Q: How does the starting nanobody sit on its target, the protein component of ribonuclease P from Pseudomonadota?
Target: MSVSHTEGAGNNGELRPAGISIGRLRKRPEFQRVAKGRRYHAPGFTVQCAPRDDNETLARFGLTITRKVGTAVERNRIRRRLRAVLATSSDIPSKPGHDYVLVARREALYLPFPELIRDMQTAISGVGGKSRRKTPDKNPE
Starting binder: EVQLVESGGGLVQTGDSLRLSCAASGSNKRYNTMAWFRQAPGKQRELVARVDYDGDTKYADFAKVRFTISRDTAKQTVYLQMSSLRPEDTAVYYCAVSKVIVQYWGQGTQVTVSS

The two are predicted to dock like this:
């Protein structure tokens, strides 16, 4: 789905419904660029991340779900679940002007939805963070 | 759904100051980015300033000295303090707020700076 939906102006210009932009990667070169960036592994997916060199604010997300992950029906379910996490969760700390790709694994098909959300929050924070470790273990330092 | 209400625009003289406000209504308690854009007649919309969730800011070159962005996360409101206004700052100023993959746009507030 590409960018933009705009509603027309009303007279007298008070509170009016506003336009909406959706942050989605669509082109293969965009996915290839992000694949060279930083990454973070979660149980149901791997997050890849790279900054853009533009003056825009909206973060953009792409999904990669290969045929080895499951049947077409199963892959479509994974796609819907991951898009729902991105659309409904307000606590995923994406950075402005960054592109993200989620490389799905079969576990995304059945992991509980609340766990997918928490895993996404952790992965996005970790892949882009400068104050947190990317691969914490029992003995962080 | 998120509704954005900009205020504070108007007609002013060169050298004046204005403070723009944008209140975001809705059930969302946190936005990843709040920003101001502007569009002058015949030009493309351009970023003026943004502030992210952590408080980090970015300004366009023309705004770095004269404008200050700030946010009140408790009120879900973003501000743009504009000082030393010039006729070239005449534009419609748009508020934008972002969640993860969605950016909402306000309808804009006119700022007109006369010489």
């Amino acid at each position: 789905m590409s960018v933009s939906h705009t509603e027309g102006a009303g007279n007298n210009g008070e509170l009016r419904p506003a336009g909406i932009s959706i942050g989605r990667l669509r082109k293969r070169p965009e996915f290839q660029r992000v694949a060279k960036g930083r990454r973070y592994h979660a149980p149901g997916f791997t997050v890849q991340c790279a900054p853009r060199d533009d003056n825009e604010t909206l973060a953009r997300f792409g999904l990669t779900i290969t045929r080895k992950v499951g049947t077409a029906v199963e892959r479509n379910r994974i796609r819907r679940r991951l898009r729902a996490v991105l659309a409904t969760s307000s606590d995923i700390p994406s950075k402005p002007g960054h592109d993200y790709v989620l490389v799905a694994r079969r576990e995304a098909l059945y992991l509980p939805f609340p766990e997918l959300i928490r895993d996404m929050q952790t992965a996005i924070s970790g892949v882009g963070g400068k104050s947190r470790r990317k691969t914490p273990d029992k003995n962080p330092e | 759904e998120v509704q954005l209400v900009e205020s504070g625009g108007g007609l002013v003289q060169t050298g004046d100051s204005l403070r723009l406000s944008c209140a975001a209504s809705g059930s969302n308690k946190r936005y990843n980015t709040m920003a101001w854009f502007r569009q002058a007649p015949g030009k493309q919309r351009e970023l003026v300033a943004r502030v992210d969730y952590d408080g980090d800011t970015k300004y366009a070159d023309f705004a770095k000295v004269r404008f200050t962005i700030s946010r009140d996360t408790a009120k879900q409101t973003v501000y743009l303090q504009m000082s030393s206004l010039r006729p070239e700052d005449t534009a419609v100023y748009y508020c934008a707020v972002s969640k993860v993959i969605v950016q909402y746009w306000g309808q804009g507030t006119q700022v007109t700076v006369s010489s």

A: Every structure and binding effect here is predicted, not measured. Numbering runs sequentially along each chain, without an antibody scheme.

The binder's CDR3 runs alongside a target strand: Ile101, Gln103 and framework Trp105 form backbone hydrogen bonds with target Gly23, Ser21 and Gly19, respectively. Binder Val100 and Ile101 lie against target Phe61 and Leu86. Nearby, CDR1's Asn32 hydrogen-bonds to target Ile92 and Ser94, while binder Thr33 and Arg50 cover target Thr57 and Pro96.

Q: If V102T goes into the binder, is the predicted complex more or less stable?

A: More stable. Threonine keeps this CDR3 position's contact with target Ile22, and binder Val100 gains a backbone hydrogen bond to target Ser94. Exchanging a methyl for a hydroxyl may suit a partly exposed spot. The variant becomes the running best.

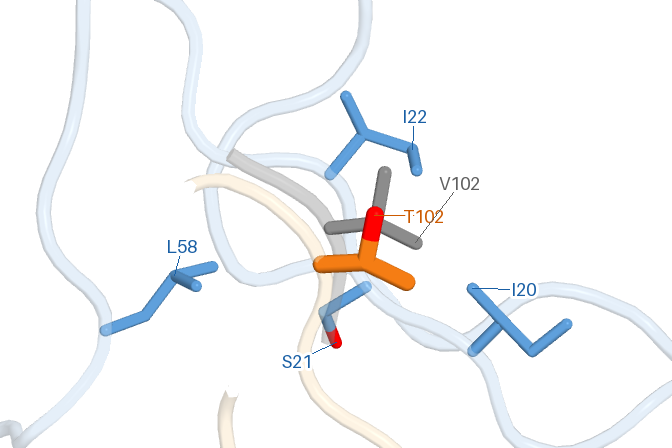
V102T beside target Ile20, Ser21 and Ile22, with the old side chain gray, the new one orange and target residues blue. Throughout, dashed lines are the polar contacts of just the one model drawn; the discussion ignores those that don't recur across predictions.

Q: With T102H, does the modelled binder hold on any differently?

A: Not really. The pose shifts, histidine meets target Ile20 and Ala87 instead of Ile22, and Val100's bond to target Ser94 disappears. New contacts may offset those lost. Thr102 stays.

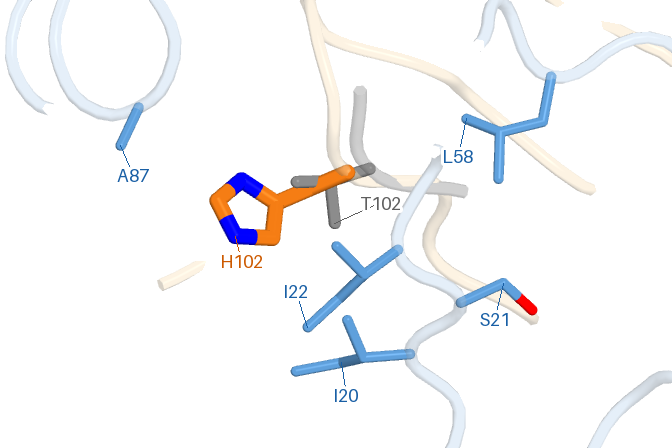
T102H with target Ile20, Ile22 and Ala87.

Q: How do K29Y and S98P affect predicted binding strength?

A: It falls sharply, and the pair is dropped. Lys29 in CDR1 has no lasting target contact, Ser98 in CDR3 only grazes target Thr57, and the variant cannot be placed reliably. Proline might distort CDR3, but the substitutions cannot be judged separately.

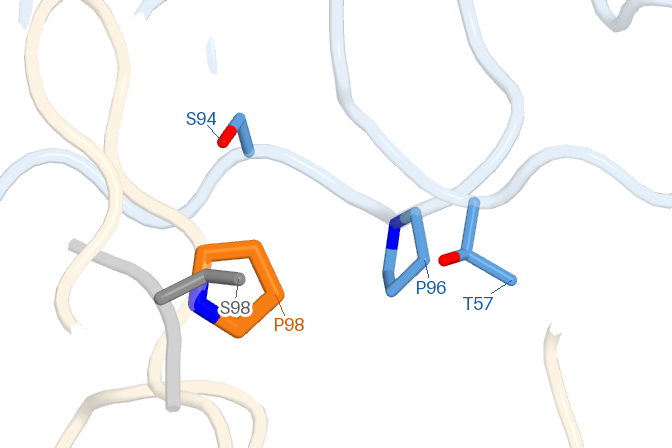
S98P near target Thr57, Ser94 and Pro96.

Q: What do N32G and Y104W do to computed affinity?

A: They lower it greatly, so neither stays. Glycine gives up Asn32's hydrogen bonds to target Ile92 and Ser94, while tryptophan rests on target Ile20 as tyrosine does. Binder Lys99 gains contact with target Ser90, but Val100 loses its bond to target Ser94. Either substitution could be responsible.

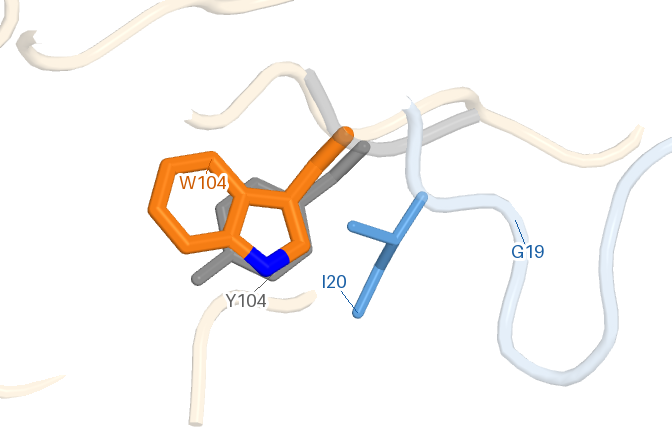
Y104W beside target Gly19 and Ile20.

Q: Is the complex predicted to be more or less stable with I101S and Q103W?

A: Much less stable, and both are discarded. No dependable pose emerges. Serine removes most of the side chain lying against target Phe61 and Leu86. Tryptophan replaces the amide bonded to target Thr57 with a bulky ring, which may disturb the strand pairing.

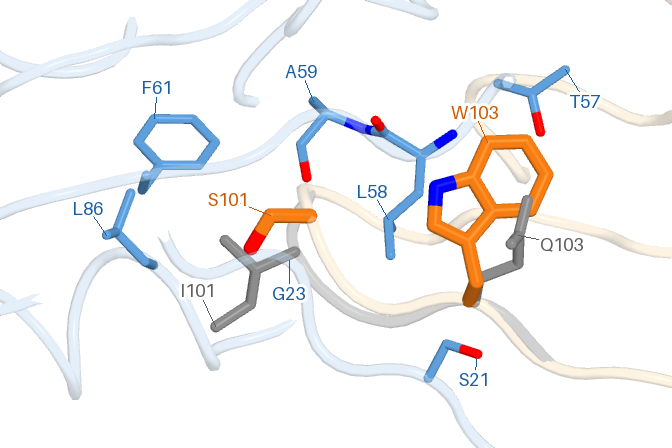
I101S and Q103W laid onto the earlier pose, near target Thr57, Leu58, Phe61 and Leu86.

Q: Do I101P and Y104N change the expected grip?

A: Yes, it weakens greatly, and neither is kept. The binder's placement becomes uncertain. Proline lacks a backbone NH and may spoil pairing with target Gly23, while asparagine removes the aromatic ring covering target Ile20.

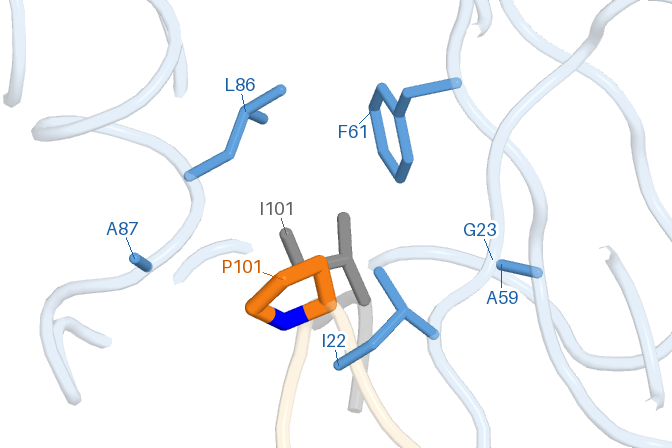
I101P laid onto the earlier pose, near target Gly23, Phe61 and Leu86.

Q: What is the impact of I101V on predicted binding strength?

A: It is essentially unaffected. Valine preserves the backbone bond to target Gly23 and the contacts with Phe61 and Leu86, although the pose shifts and binder Val100 loses its bond to target Ser94. Isoleucine's extra carbon seems dispensable. The running best still carries only V102T.

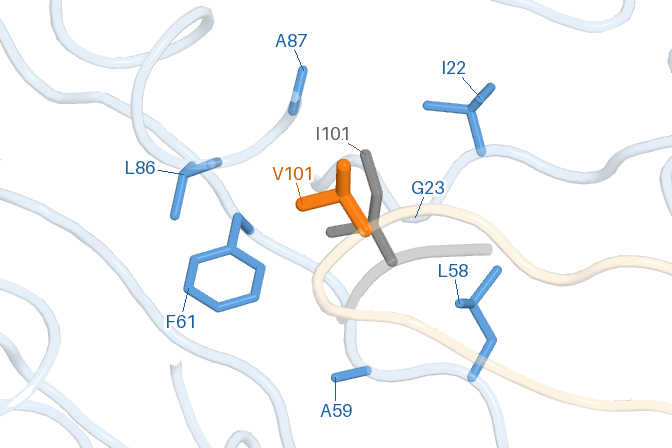
I101V with target Gly23, Phe61 and Leu86.

Q: What happens to modelled affinity with T57M and I101D?

A: It rises, and both join the running best. The binder's own position 57, in CDR2, has no stable target contact before or after. Asp101 retains target Gly23 and Phe61 but lets go of Leu86. Binder Asn32 and Gln103 gain hydrogen bonds to the backbones of target Ser94 and Leu58, respectively. Nearby target Arg83 may favor an acid, but no salt bridge appears, and neither substitution can take sole credit.

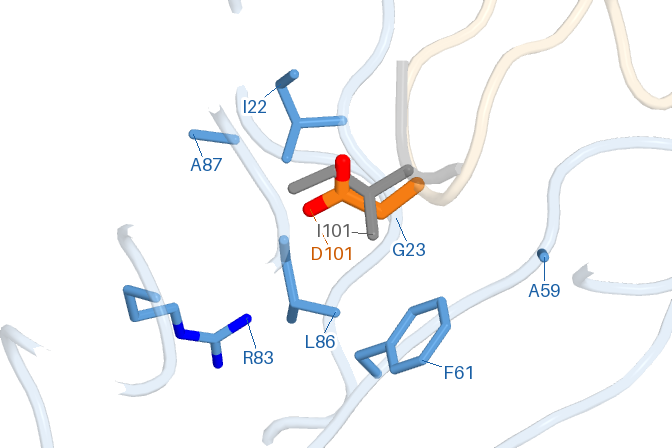
I101D near target Gly23, Phe61, Arg83 and Leu86.

Q: Does D101E make the predicted complex more or less stable?

A: About equally stable. The longer acid keeps target Gly23 and Phe61, reaches Ile22 and Leu86, and forms a salt bridge with Arg83. However, binder Val100 loses its bond to target Ser94, and ordering a flexible side chain may carry a cost. Asp101 stays.

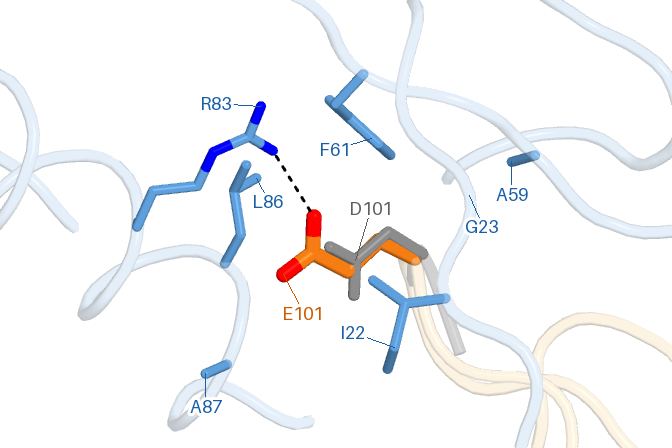
D101E with target Ile22, Phe61, Arg83 and Leu86.

Q: Is the N32L variant expected to hold on any differently?

A: No, much as before. Leucine loses the hydrogen bonds to target Ile92 and Ser94, and binder Gln103 loses its bond to target Leu58. In a shifted pose, binder Tyr31 meets target Asp91 and Pro93, and binder Leu47 meets target Asn55, perhaps compensating. Asn32 is retained, though it appears replaceable.

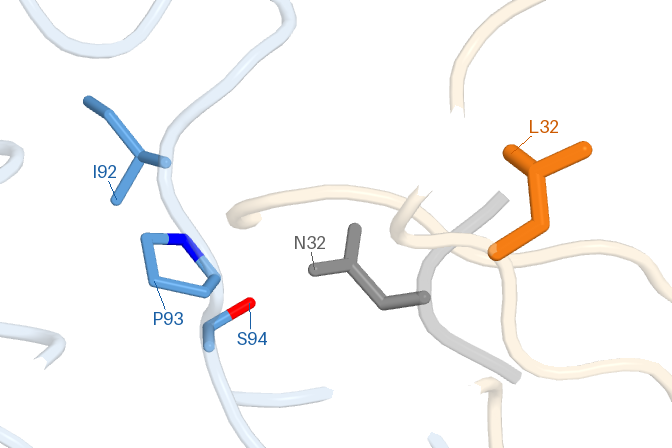
N32L beside target Ile92, Pro93 and Ser94.

Q: How does S98K affect computed binding strength?

A: It decreases steeply, so lysine is rejected. Serine just brushes target Thr57, whereas the variant has no trustworthy pose. A long, positive side chain may be crowded here, or repelled by nearby target Arg60 and Lys95.

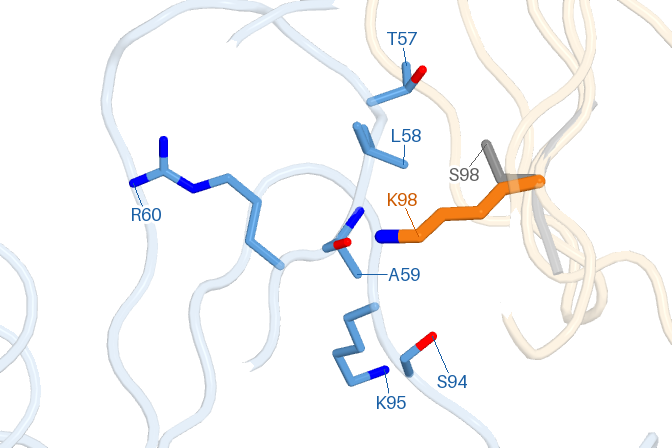
S98K laid onto the earlier pose, near target Thr57, Arg60 and Lys95.

Q: What do S98G and T102S do to predicted affinity?

A: They raise it, and both enter the running best. Gly98 gives up serine's slight contact with target Thr57. Ser102 settles against target Ile20, where threonine by now only skims the strand. Binder Asn32 gains contact with target Pro93, and Gln103 fits against target Thr57, although binder Arg30 loses a salt bridge with target Asp91. Smaller residues may let CDR3 seat better, but their separate contributions are unknown.

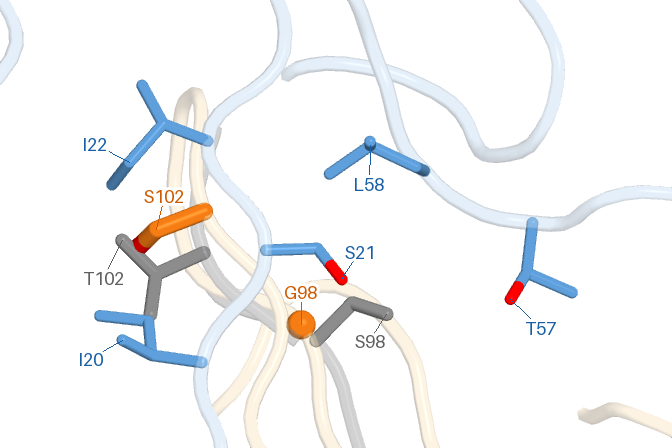
T102S and S98G near target Ile20, Ile22 and Thr57.

Q: With Q103L, is the modelled complex more or less stable?

A: Less stable, so Gln103 stays. Leucine keeps the backbone pairing with target Ser21 and still touches Thr57 and Leu58, but loses the hydrogen bonds to both. Binder Arg50 gains bonds to target Glu56 and Thr57, and binder Lys58 leans on target Asn55, apparently without making up for the missing amide.

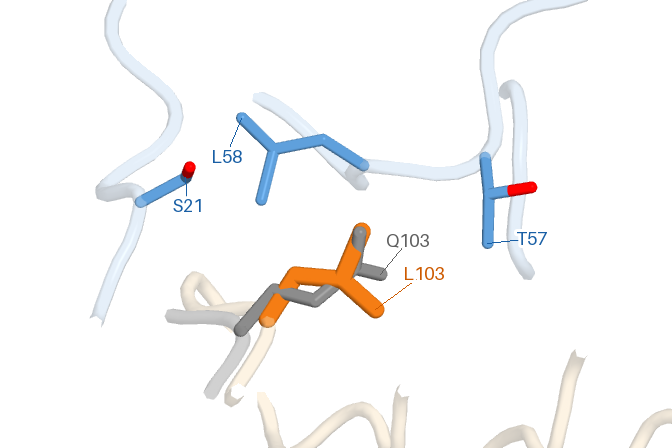
Q103L with target Ser21, Thr57 and Leu58.

Q: Does D52K alter the predicted hold on the target?

A: Yes, it loosens drastically, and the substitution is set aside. Asp52 in CDR2 rests against target Pro96, while the lysine variant finds no reliable position. Reversing the charge near target Lys95 plausibly creates repulsion.

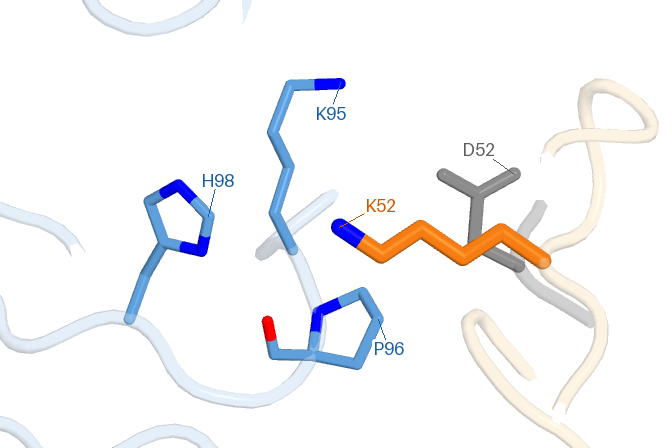
D52K laid onto the earlier pose, near target Lys95, Pro96 and His98.

Q: What impact are N32Y and V100I expected to have on binding strength?

A: A large decrease, so neither is adopted. Asn32 binds along the target's Ile92 to Ser94 stretch, and Val100 nestles among target Phe61, Leu86 and Ile92. With both enlarged, the pose is uncertain. Crowding is plausible, but could arise at either site.

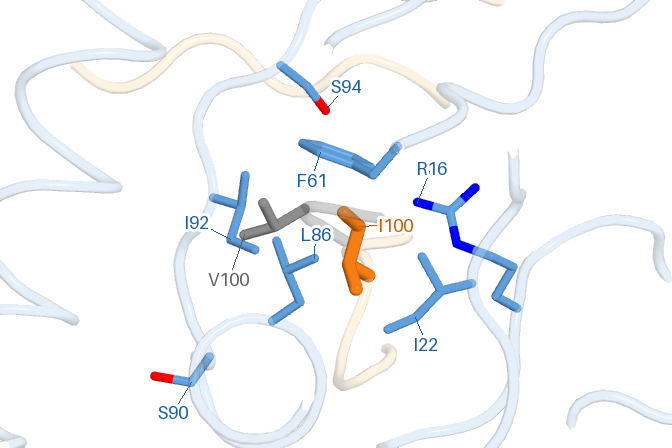
V100I among target Phe61, Leu86 and Ile92.

Q: What do V100Y and D101G do to computed affinity?

A: They lower it severely, leaving the running best unchanged. No convincing pose forms. Tyrosine may overfill valine's hydrophobic niche, while glycine removes the side chain touching target Phe61 and may loosen the backbone paired with target Gly23.

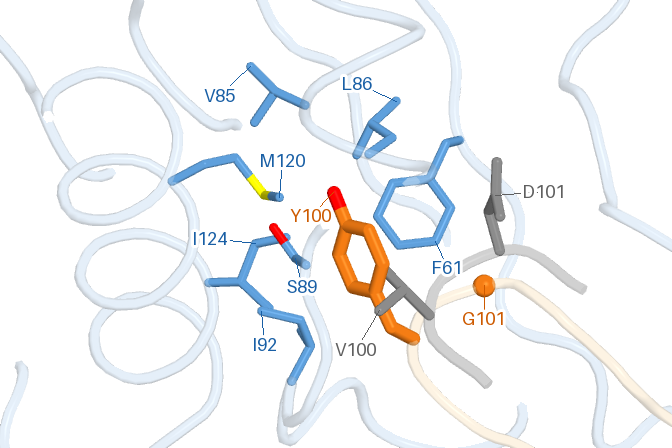
V100Y and D101G near target Phe61, Leu86 and Ile92.

Q: Which design is best overall?

A: The one carrying T57M, S98G, I101D and V102S, the last reached through threonine. It is predicted to bind far better than the start, with a confidently modelled interface.
Final binder: EVQLVESGGGLVQTGDSLRLSCAASGSNKRYNTMAWFRQAPGKQRELVARVDYDGDMKYADFAKVRFTISRDTAKQTVYLQMSSLRPEDTAVYYCAVGKVDSQYWGQGTQVTVSS

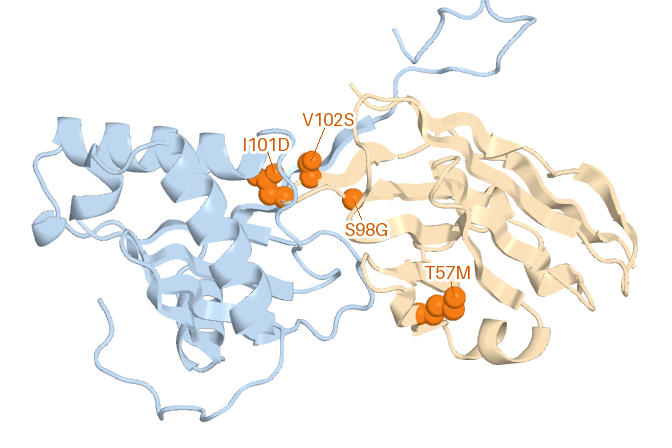
The final complex, with the target pale blue, the binder pale orange and side chains that differ from the start as orange spheres.

Q: What does this target want from a binder?

A: The predictions favor backbone pairing from binder positions 101, 103 and 105 to target Gly23, Ser21 and Gly19. Around that, they favor compact, hydrophobic Val100 against target Phe61, Leu86 and Ile92, and Gln103's amide beside target Thr57 and Leu58. Position 101 accepts aliphatic or acidic side chains, 102 suits a small polar one, and 98 seems best kept tiny. Binder Tyr104 covers target Ile20, and Asn32 bonds to the target's Ile92 to Ser94 loop, though leucine there fares similarly.

The predictions disfavor lysine at binder positions 52 and 98, both near positive target residues, and leucine at 103. Proline in CDR3 and larger residues at 100 also look risky, although that evidence comes only from paired substitutions.